Student: The site on this target, profilin from Mortierellaceae, features a leucine on a strand, its greasy side chain ringed by polar loops. What surrounds it when the minibinder docks?

The target sequence is: MTWESQIDELTGTGKVLAAAFYGHKGDILATSPGVTVGPTEVEKLVAAFNDDSDAISNGLYLEGTKFQYINNKDGVLQARDKESKSGMVCVLTKQSILVGFCEDDRIDNCLEAVKKTGDSLRALGK

The starting binder is: SMTLLEILAMRLDIYRELIKASEDPEERARLKRERFEVRVEFAEEYRREMERRARRGGGAAANQ

Structure prediction before any mutation:
Amino acid sequence: MTWESQIDELTGTGKVLAAAFYGHKGDILATSPGVTVGPTEVEKLVAAFNDDSDAISNGLYLEGTKFQYINNKDGVLQARDKESKSGMVCVLTKQSILVGFCEDDRIDNCLEAVKKTGDSLRALGK
Amino acid sequence: SMTLLEILAMRLDIYRELIKASEDPEERARLKRERFEVRVEFAEEYRREMERRARRGGGAAANQ
């Protein structure tokens, strides 16, 4: 199992348009082509799993775009931006943070795929 | 020669650079919407390529 193979499985589902794995400080583990989540954006995503008050008040920036925070429930964070038709789902694991992008009206399908990968990685201690 | 996936990946990289260079908020918003459309197109082609590989992988790889 490699980070890259997990990206391929996620995008192969048809439920995730693009995905990326980062370390908790924003170091790149693997990305789909063209994904450009910055280190500061990653750090704020990770922080939202501990305390989502800033995300609620100020939203989350991903690739320079402000997403409206939806929730973080059962270890799965969701956000959307209706203007760009983008949705995102995010899971935090011991070694990484997984970000998956989707159409904003298909976020539940993206969540299913991203959560499955996140649960598998957590079970492996990754 | 470049595959369609390689072409689409390059377009995504170009959008990244165009967005980074743009100082006009309306232009940046337009570029982000265009990039999203390319991202959708990439995902669709990726699935088609995986389907093609699955059909070929059943027999063709052993003969090369």
């Amino acid at each position: 199992m490699t980070w890259e193979s997990q990206i391929d499985e996620l995008t192969g589902t048809g439920k995730v348009l693009a995905a990326a794995f980062y370390g908790h400080k924003g170091d790149i583990l693997a990305t789909s082509p063209g994904v450009t989540v910055g280190p500061t954006e990653v750090e704020k995503l990770v922080a939202a799993f501990n305390d989502d008050s800033d995300a609620i008040s100020n939203g989350l920036y991903l690739e320079g775009t402000k997403f409206q925070y939806i929730n973080n429930k059962d270890g799965v964070l969701q956000a959307r931006d209706k203007e760009s038709k983008s949705g995102m789902v995010c899971v935090l694991t011991k070694q990484s943070i997984l970000v998956g992008f989707c159409e904003d009206d298909r976020i539940d399908n993206c969540l299913e795929a991203v959560k499955k990968t996140g649960d598998s990685l957590r079970a492996l201690g990754k | 020669s470049m595959t369609l996936l390689e072409i689409l990946a390059m377009r995504l990289d170009i959008y990244r650079e165009l967005i980074k260079a743009s100082e006009d908020p309306e232009e940046r918003a337009r570029l982000k919407r265009e990039r999203f459309e390319v991202r959708v197109e990439f995902a669709e082609e990726y699935r088609r390529e995986m389907e093609r590989r699955a059909r070929r992988g059943g027999g063709a790889a052993a003969n090369q």

Tutor: That is the target's Leu17, and the binder's second helix covers it with Phe36, Arg39, Val40 and Ala43. The first helix reaches the target loop holding Pro33 and Thr36. All structures and outcomes here are computed by prediction, not measured. Each round mutates the template, meaning the best design so far, and is compared with it.

Student: The first round changes alanine 9 to leucine and phenylalanine 36 to glutamine. Are they worth keeping?

Tutor: Yes, predicted binding improves greatly, and this becomes the template. In the first helix, Leu9 touches the target's Pro33 just as alanine does. In the second, Phe36 lies against the target's Leu17, Lys85, Ser86 and Glu103, whereas Gln36 hydrogen bonds to Ser86 and the backbones of Lys85 and Cys102. An amide plausibly suits these polar groups better than a ring that cannot bond with them, though this round cannot separate the mutations.

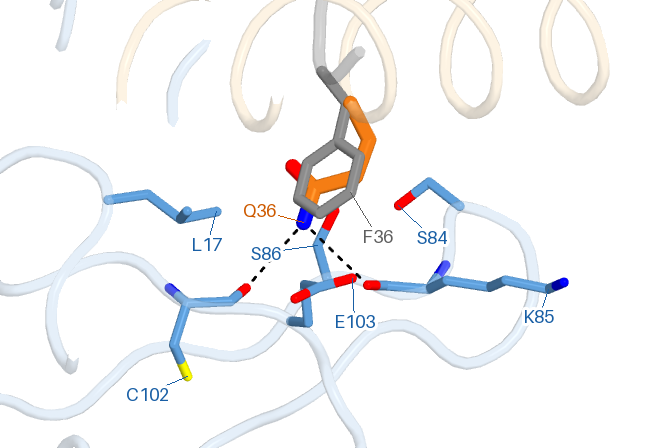
Phenylalanine 36 to glutamine near the target's Leu17, Lys85, Ser86 and Cys102, with the old side chain gray, the new one orange and target residues blue. Only one of the repeated predictions is pictured each time, with dashes for its possible hydrogen bonds; the description keeps to bonds found in a majority of the models.

Student: Would lysine 32 to phenylalanine, with arginine 35 to lysine, hurt how the binder sticks?

Tutor: Yes, the pair is predicted to hurt. Phe32 extends the lysine's contact with the target's Thr65 to Phe67 and Ser84. Lys35 forms a salt bridge with the target's Glu63 but lacks the arginine's hydrogen bonds to Thr65 and the Glu63 backbone. The binder's Gln36 also loses its bond to Lys85. The lost bonds may outweigh the added contact, and either mutation could be responsible.

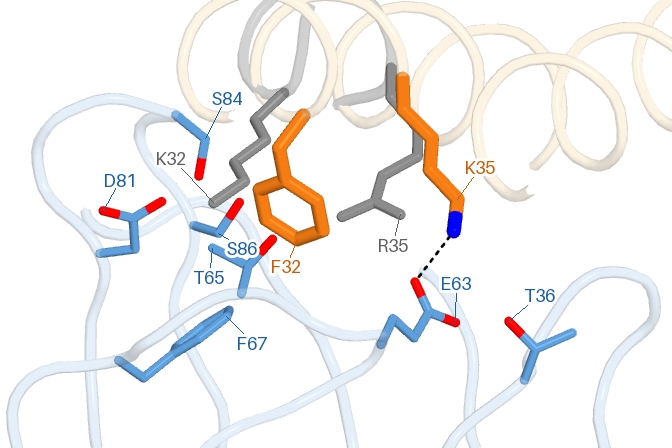
Lysine 32 to phenylalanine and arginine 35 to lysine, near the target's Glu63, Thr65, Phe67 and Ser84.

Student: How would you rate arginine 47 to serine for affinity?

Tutor: Negative, by the prediction. Farther along the second helix, Arg47 rests against the target's Gly14, while serine makes no lasting contact. Glycine leaves its backbone exposed, and a long side chain is probably needed to reach it.

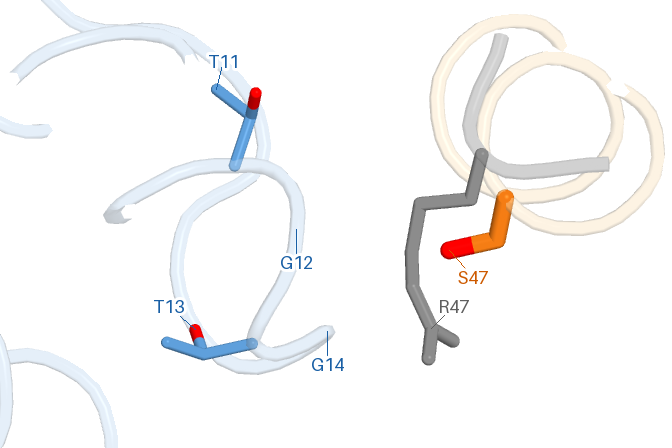
Arginine 47 to serine beside the target's Gly12 and Gly14.

Student: Do tyrosine 46 to isoleucine and arginine 47 to lysine make the binder stickier?

Tutor: No, it is predicted to be less sticky. Tyr46 only grazes the target's Asp8, Thr11 and Pro33, and isoleucine loses even that. Lys47 keeps the positive charge but not the contact with the target's Gly14. Given the serine result, I suspect the loss of arginine, whose broad, flat tip can lie against backbone.

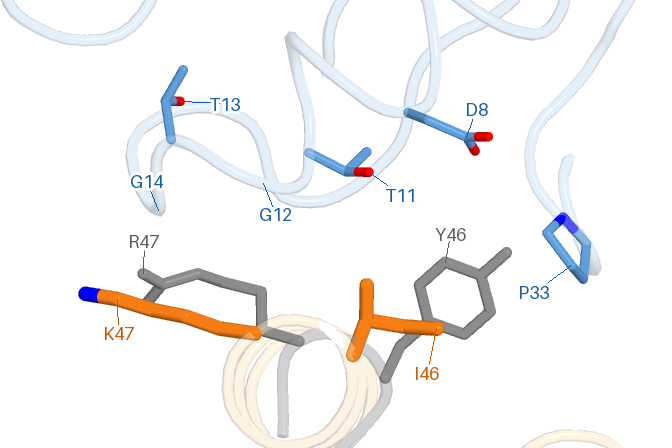
Tyrosine 46 to isoleucine and arginine 47 to lysine, near the target's Asp8, Thr11, Gly14 and Pro33.

Student: How would arginine 16 to asparagine, with phenylalanine 42 to tyrosine, change the interaction?

Tutor: The predicted strength stays about the same, so the template stands. On the first helix, position 16 trades contact with the target's Thr36 for a hydrogen bond to the Gly34 backbone. Tyr42 meets the target's Pro33 as phenylalanine does, and the binder's Tyr46 gains a bond to Asp8. These look like roughly even exchanges.

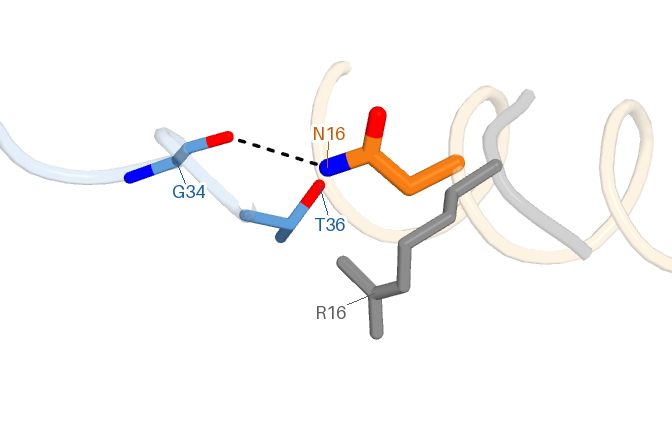
Arginine 16 to asparagine near the target's Gly34 and Thr36.

Student: Will the target be bound less tightly after lysine 32 to serine?

Tutor: No, more tightly in the prediction, and Ser32 joins Leu9 and Gln36 in the template. The lysine merely leans on the target's Thr65, while serine both touches it and hydrogen bonds to it. The binder's Ile19 also gains contact with the target's Gly64, and Arg35 with Glu63. A small polar side chain seems to let this loop nestle closer.

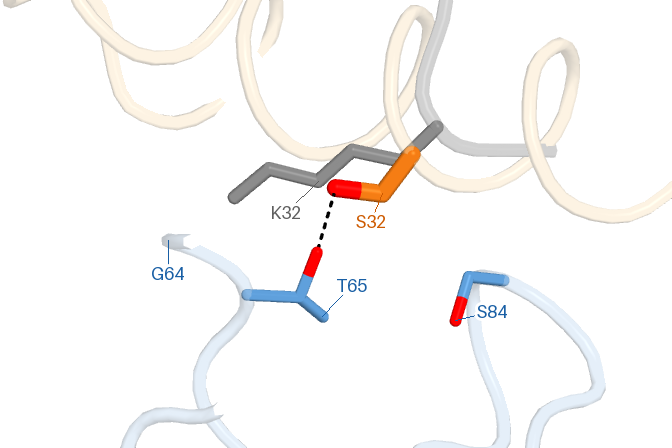
Lysine 32 to serine beside the target's Gly64, Thr65 and Ser84.

Student: Would arginine 28 to glutamate be worth adopting?

Tutor: Not especially; predicted binding barely changes. Early in the second helix, Arg28 hydrogen bonds to the backbone of the target's Gly64, and glutamate has no stable contact. Since both the bond and the positive charge can go, this is probably a peripheral position where water competes well.

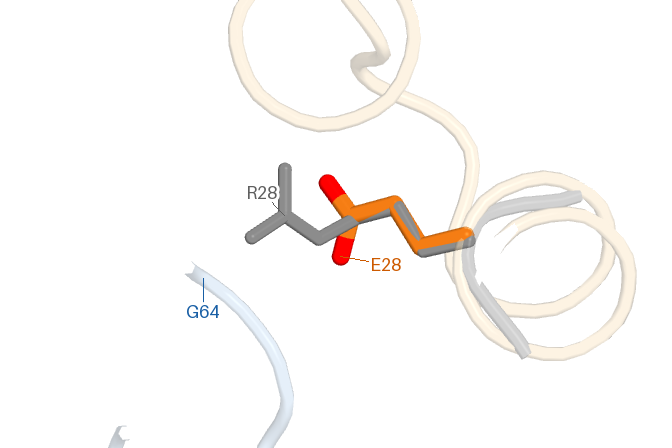
Arginine 28 to glutamate near the target's Gly64.

Student: Would alanine 60 to glycine hurt?

Tutor: No real effect is predicted. Position 60 lies near the binder's tail, and neither residue engages the target. The binder's Arg47 picks up a hydrogen bond to the target's Gly12 backbone, but the contacts do not explain that distant shift.

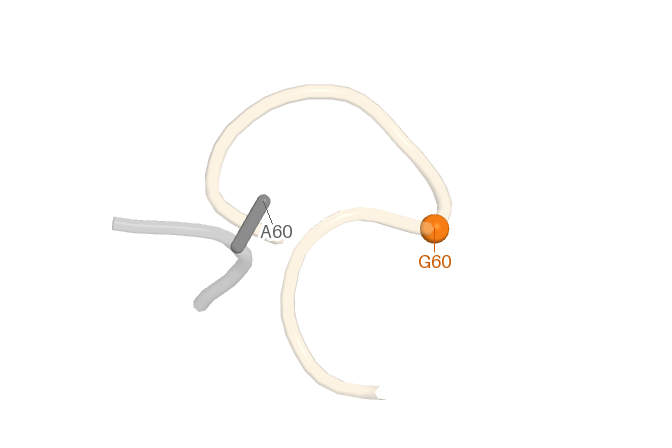
Alanine 60 to glycine, with the old binder laid onto the new pose and no target residue close enough to draw.

Student: Is arginine 28 to tyrosine positive, negative or null for affinity?

Tutor: Null, most likely, going by the prediction. Tyr28 lies against the target's Gly64 and hydrogen bonds to the backbones of both Gly64 and Lys66. Meanwhile the binder's Arg33 loses its bond to the target's Glu83 backbone. The changes may cancel, or bonds at this edge may simply be worth little.

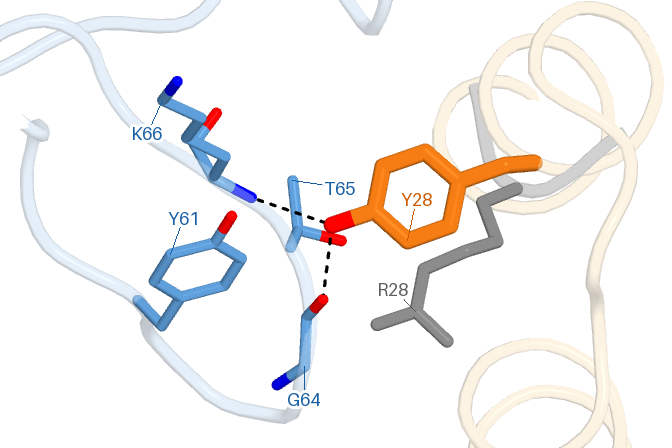
Arginine 28 to tyrosine near the target's Gly64, Thr65 and Lys66.

Student: Is the binder stickier with isoleucine 19 to glutamine and arginine 39 to methionine?

Tutor: No, the prediction makes it less sticky. Gln19 swaps contact with the target's Gly64 for a hydrogen bond to Thr65. Met39 still covers the target's Leu17 and reaches Ala18, but lacks the arginine's salt bridge to Glu63 and bond to the Gly34 backbone. The binder's Arg35 takes up a bridge to Glu63, yet the design still declines. Methionine mimics only arginine's greasy stem, which is a plausible cause, although Gln19 could contribute.

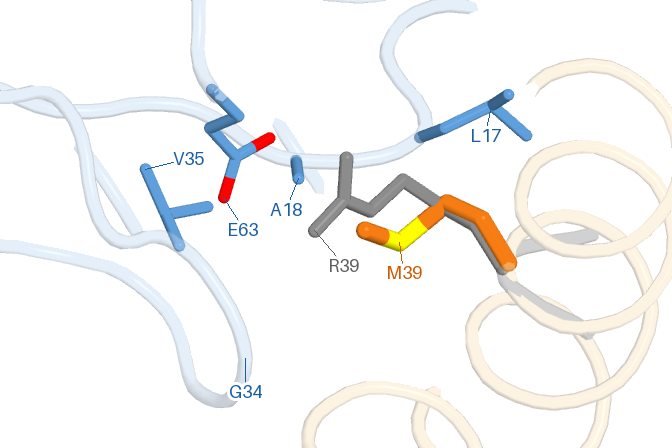
Arginine 39 to methionine among the target's Leu17, Ala18, Gly34 and Glu63.

Student: What would arginine 35 to tyrosine and glutamine 36 to asparagine do to the interaction?

Tutor: They are expected to leave its strength much as it is. Tyr35 touches and hydrogen bonds to the target's Glu63, though the arginine's bond to Thr65 goes. The shorter Asn36 bonds to the backbones of the target's Ser84 and Lys85, giving up the bonds to Cys102 and Ser86. Both positions still offer hydrogen bonds, which may be why the pair is tolerated.

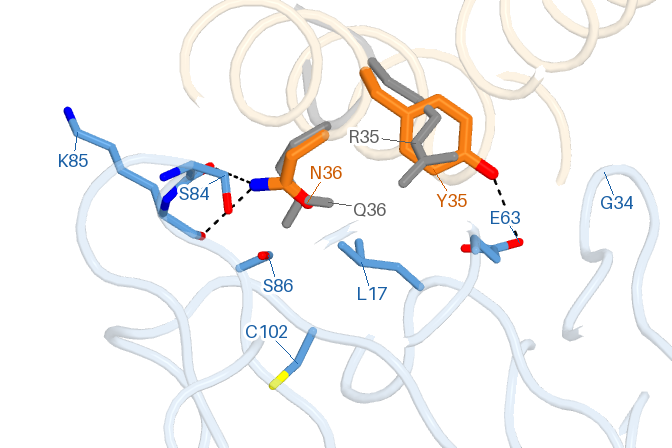
Arginine 35 to tyrosine and glutamine 36 to asparagine, near the target's Glu63, Ser84, Lys85 and Ser86.

Student: Does the grip loosen after tyrosine 46 to lysine?

Tutor: No, it is modelled as about equally tight. In this template Tyr46 rests on the target's Pro33, and lysine finds no regular partner. The ring seems dispensable, which supports blaming position 47 for the earlier decline when 46 and 47 change together.

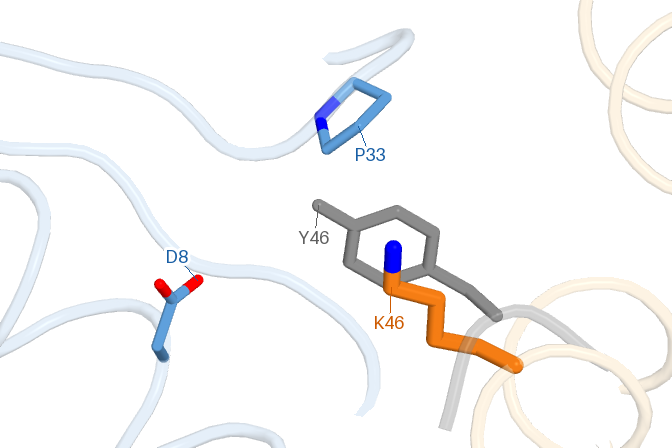
Tyrosine 46 to lysine near the target's Asp8 and Pro33.

Student: Are leucine 9 to alanine and arginine 16 to histidine worth keeping?

Tutor: Not particularly, as predicted binding hardly moves. Ala9 only brushes the target's Pro33, with less contact than leucine, while His16 keeps the contact with Thr36 and adds a hydrogen bond to it. Undoing Leu9 at no evident cost suggests that Gln36 drives the first round's gain, unless His16 is masking a loss.

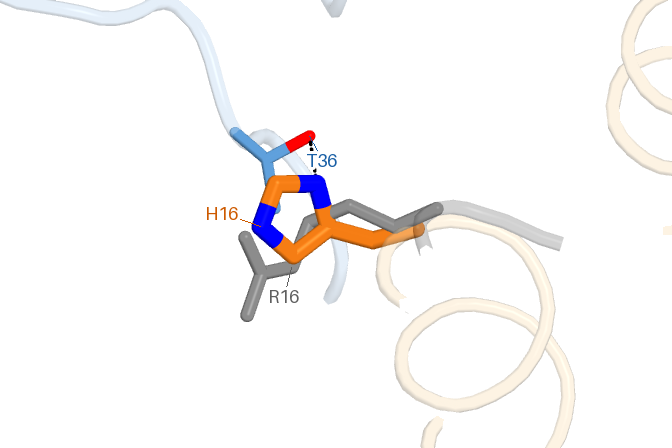
Arginine 16 to histidine beside the target's Thr36.

Student: Would arginine 28 to leucine hurt the binder's hold?

Tutor: No, it is expected to make little difference. Leucine cannot replace the hydrogen bond to the target's Gly64 backbone and makes no persistent contact. Acidic, aromatic and aliphatic side chains now all fare like arginine here.

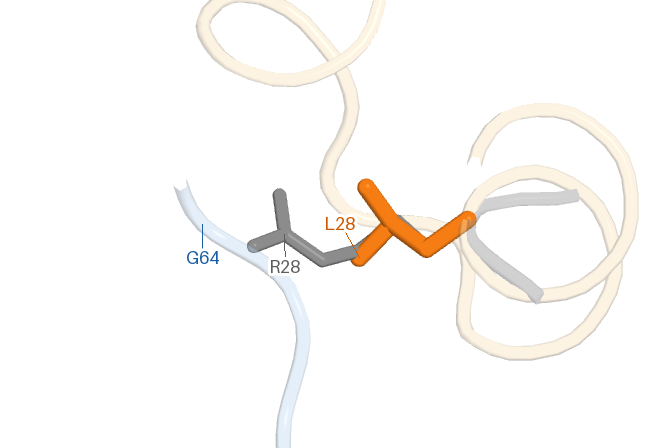
Arginine 28 to leucine near the target's Gly64.

Student: How do arginine 28 to glutamine and arginine 33 to lysine rate?

Tutor: Null for predicted affinity. Gln28 loses the bond to the target's Gly64. Lys33 stays against the target's Ser84 but drops the arginine's hydrogen bond to the Glu83 backbone. Neither bond appears to carry much weight.

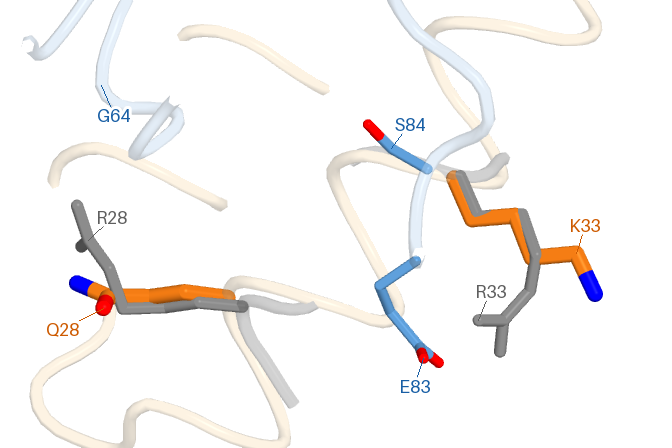
Arginine 28 to glutamine and arginine 33 to lysine, near the target's Gly64, Glu83 and Ser84.

Student: Do serine 32 to tyrosine and alanine 43 to phenylalanine make it stickier?

Tutor: No, less sticky, according to the prediction. Tyr32 spreads over the target's Glu63, Thr65, Phe67 and Ser84, bonding to Glu63 instead of Thr65. Phe43 adds the target's Thr11, Gly14 and Val16 to the alanine's contact with Leu17. But the binder's Ile19 leaves Gly64, and Arg35 trades its backbone bond with Glu63 for a salt bridge. The rings may disturb a close fit, and neither can be blamed alone, though both designs with a ring at 32 decline.

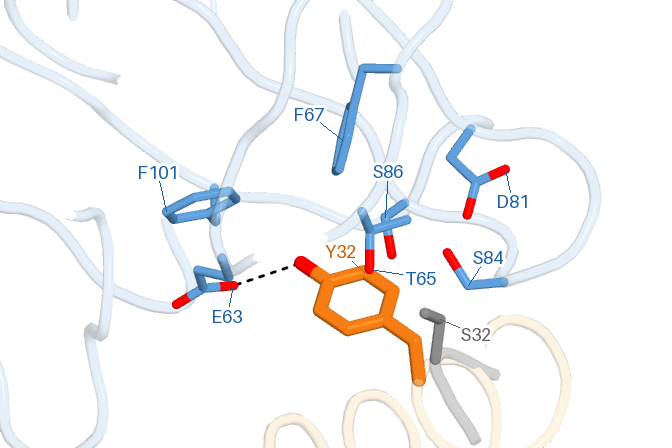
Serine 32 to tyrosine near the target's Glu63, Thr65, Phe67 and Ser84.

Student: How would methionine 10 to alanine and alanine 54 to arginine affect the interaction?

Tutor: They likely wouldn't change it, as modelled. Position 10 is on the first helix and 54 far along the second, and neither holds any contact with the target before or after.

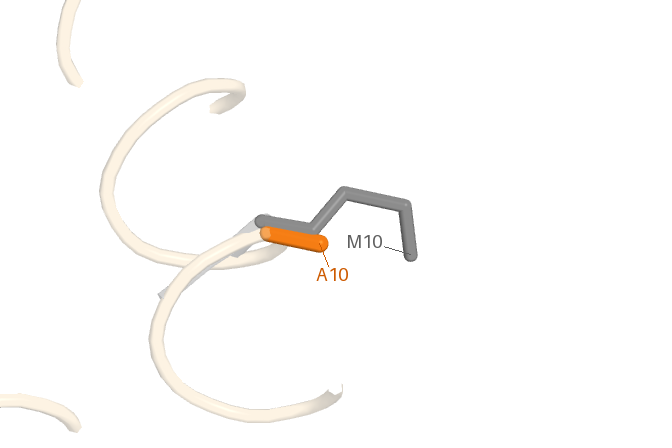
Methionine 10 to alanine, with no target residue close enough to draw.

Student: Which design comes out best overall?

Tutor: The template from the sixth round, carrying alanine 9 to leucine, lysine 32 to serine and phenylalanine 36 to glutamine. It is predicted to bind far better than the start, with a confidently modelled interface.

Its sequence is: SMTLLEILLMRLDIYRELIKASEDPEERARLSRERQEVRVEFAEEYRREMERRARRGGGAAANQ

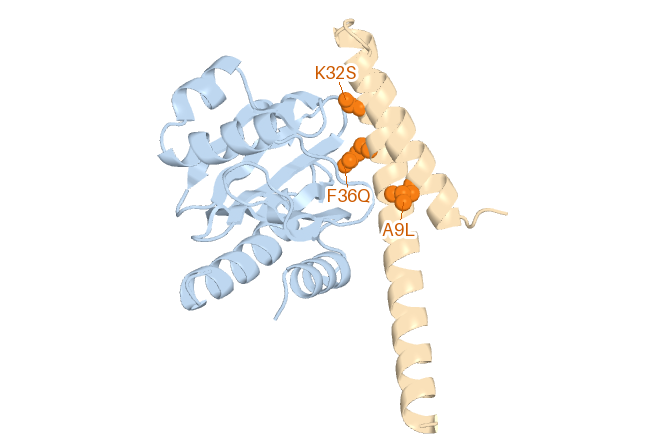
The whole final complex, with the target pale blue, the binder pale orange and side chains that differ from the start as orange spheres.

Student: So what does this target want from a binder?

Tutor: The predictions favor a helix that covers the target's Leu17, here with Arg39, Val40 and Ala43, and hydrogen bonds to the surrounding loops and strands. They favor an amide at binder position 36, facing Lys85, Ser86 and Cys102, and a small serine at 32, facing Thr65. Position 35 does well with arginine, or tyrosine alongside Asn36, bonding to Glu63. Arginine is favored at 47, against Gly14, and probably at 39, where it links Leu17, Gly34 and Glu63. Binder positions 28 and 46 look permissive, as do 9, 16, 33 and 42 on thinner evidence.

The predictions argue against shortening Arg47 and, from paired mutations only, against rings at 32 or 43, lysine at 35 or 47, glutamine at 19 and a purely greasy residue at 39. On this surface they favor a close polar fit over added bulk.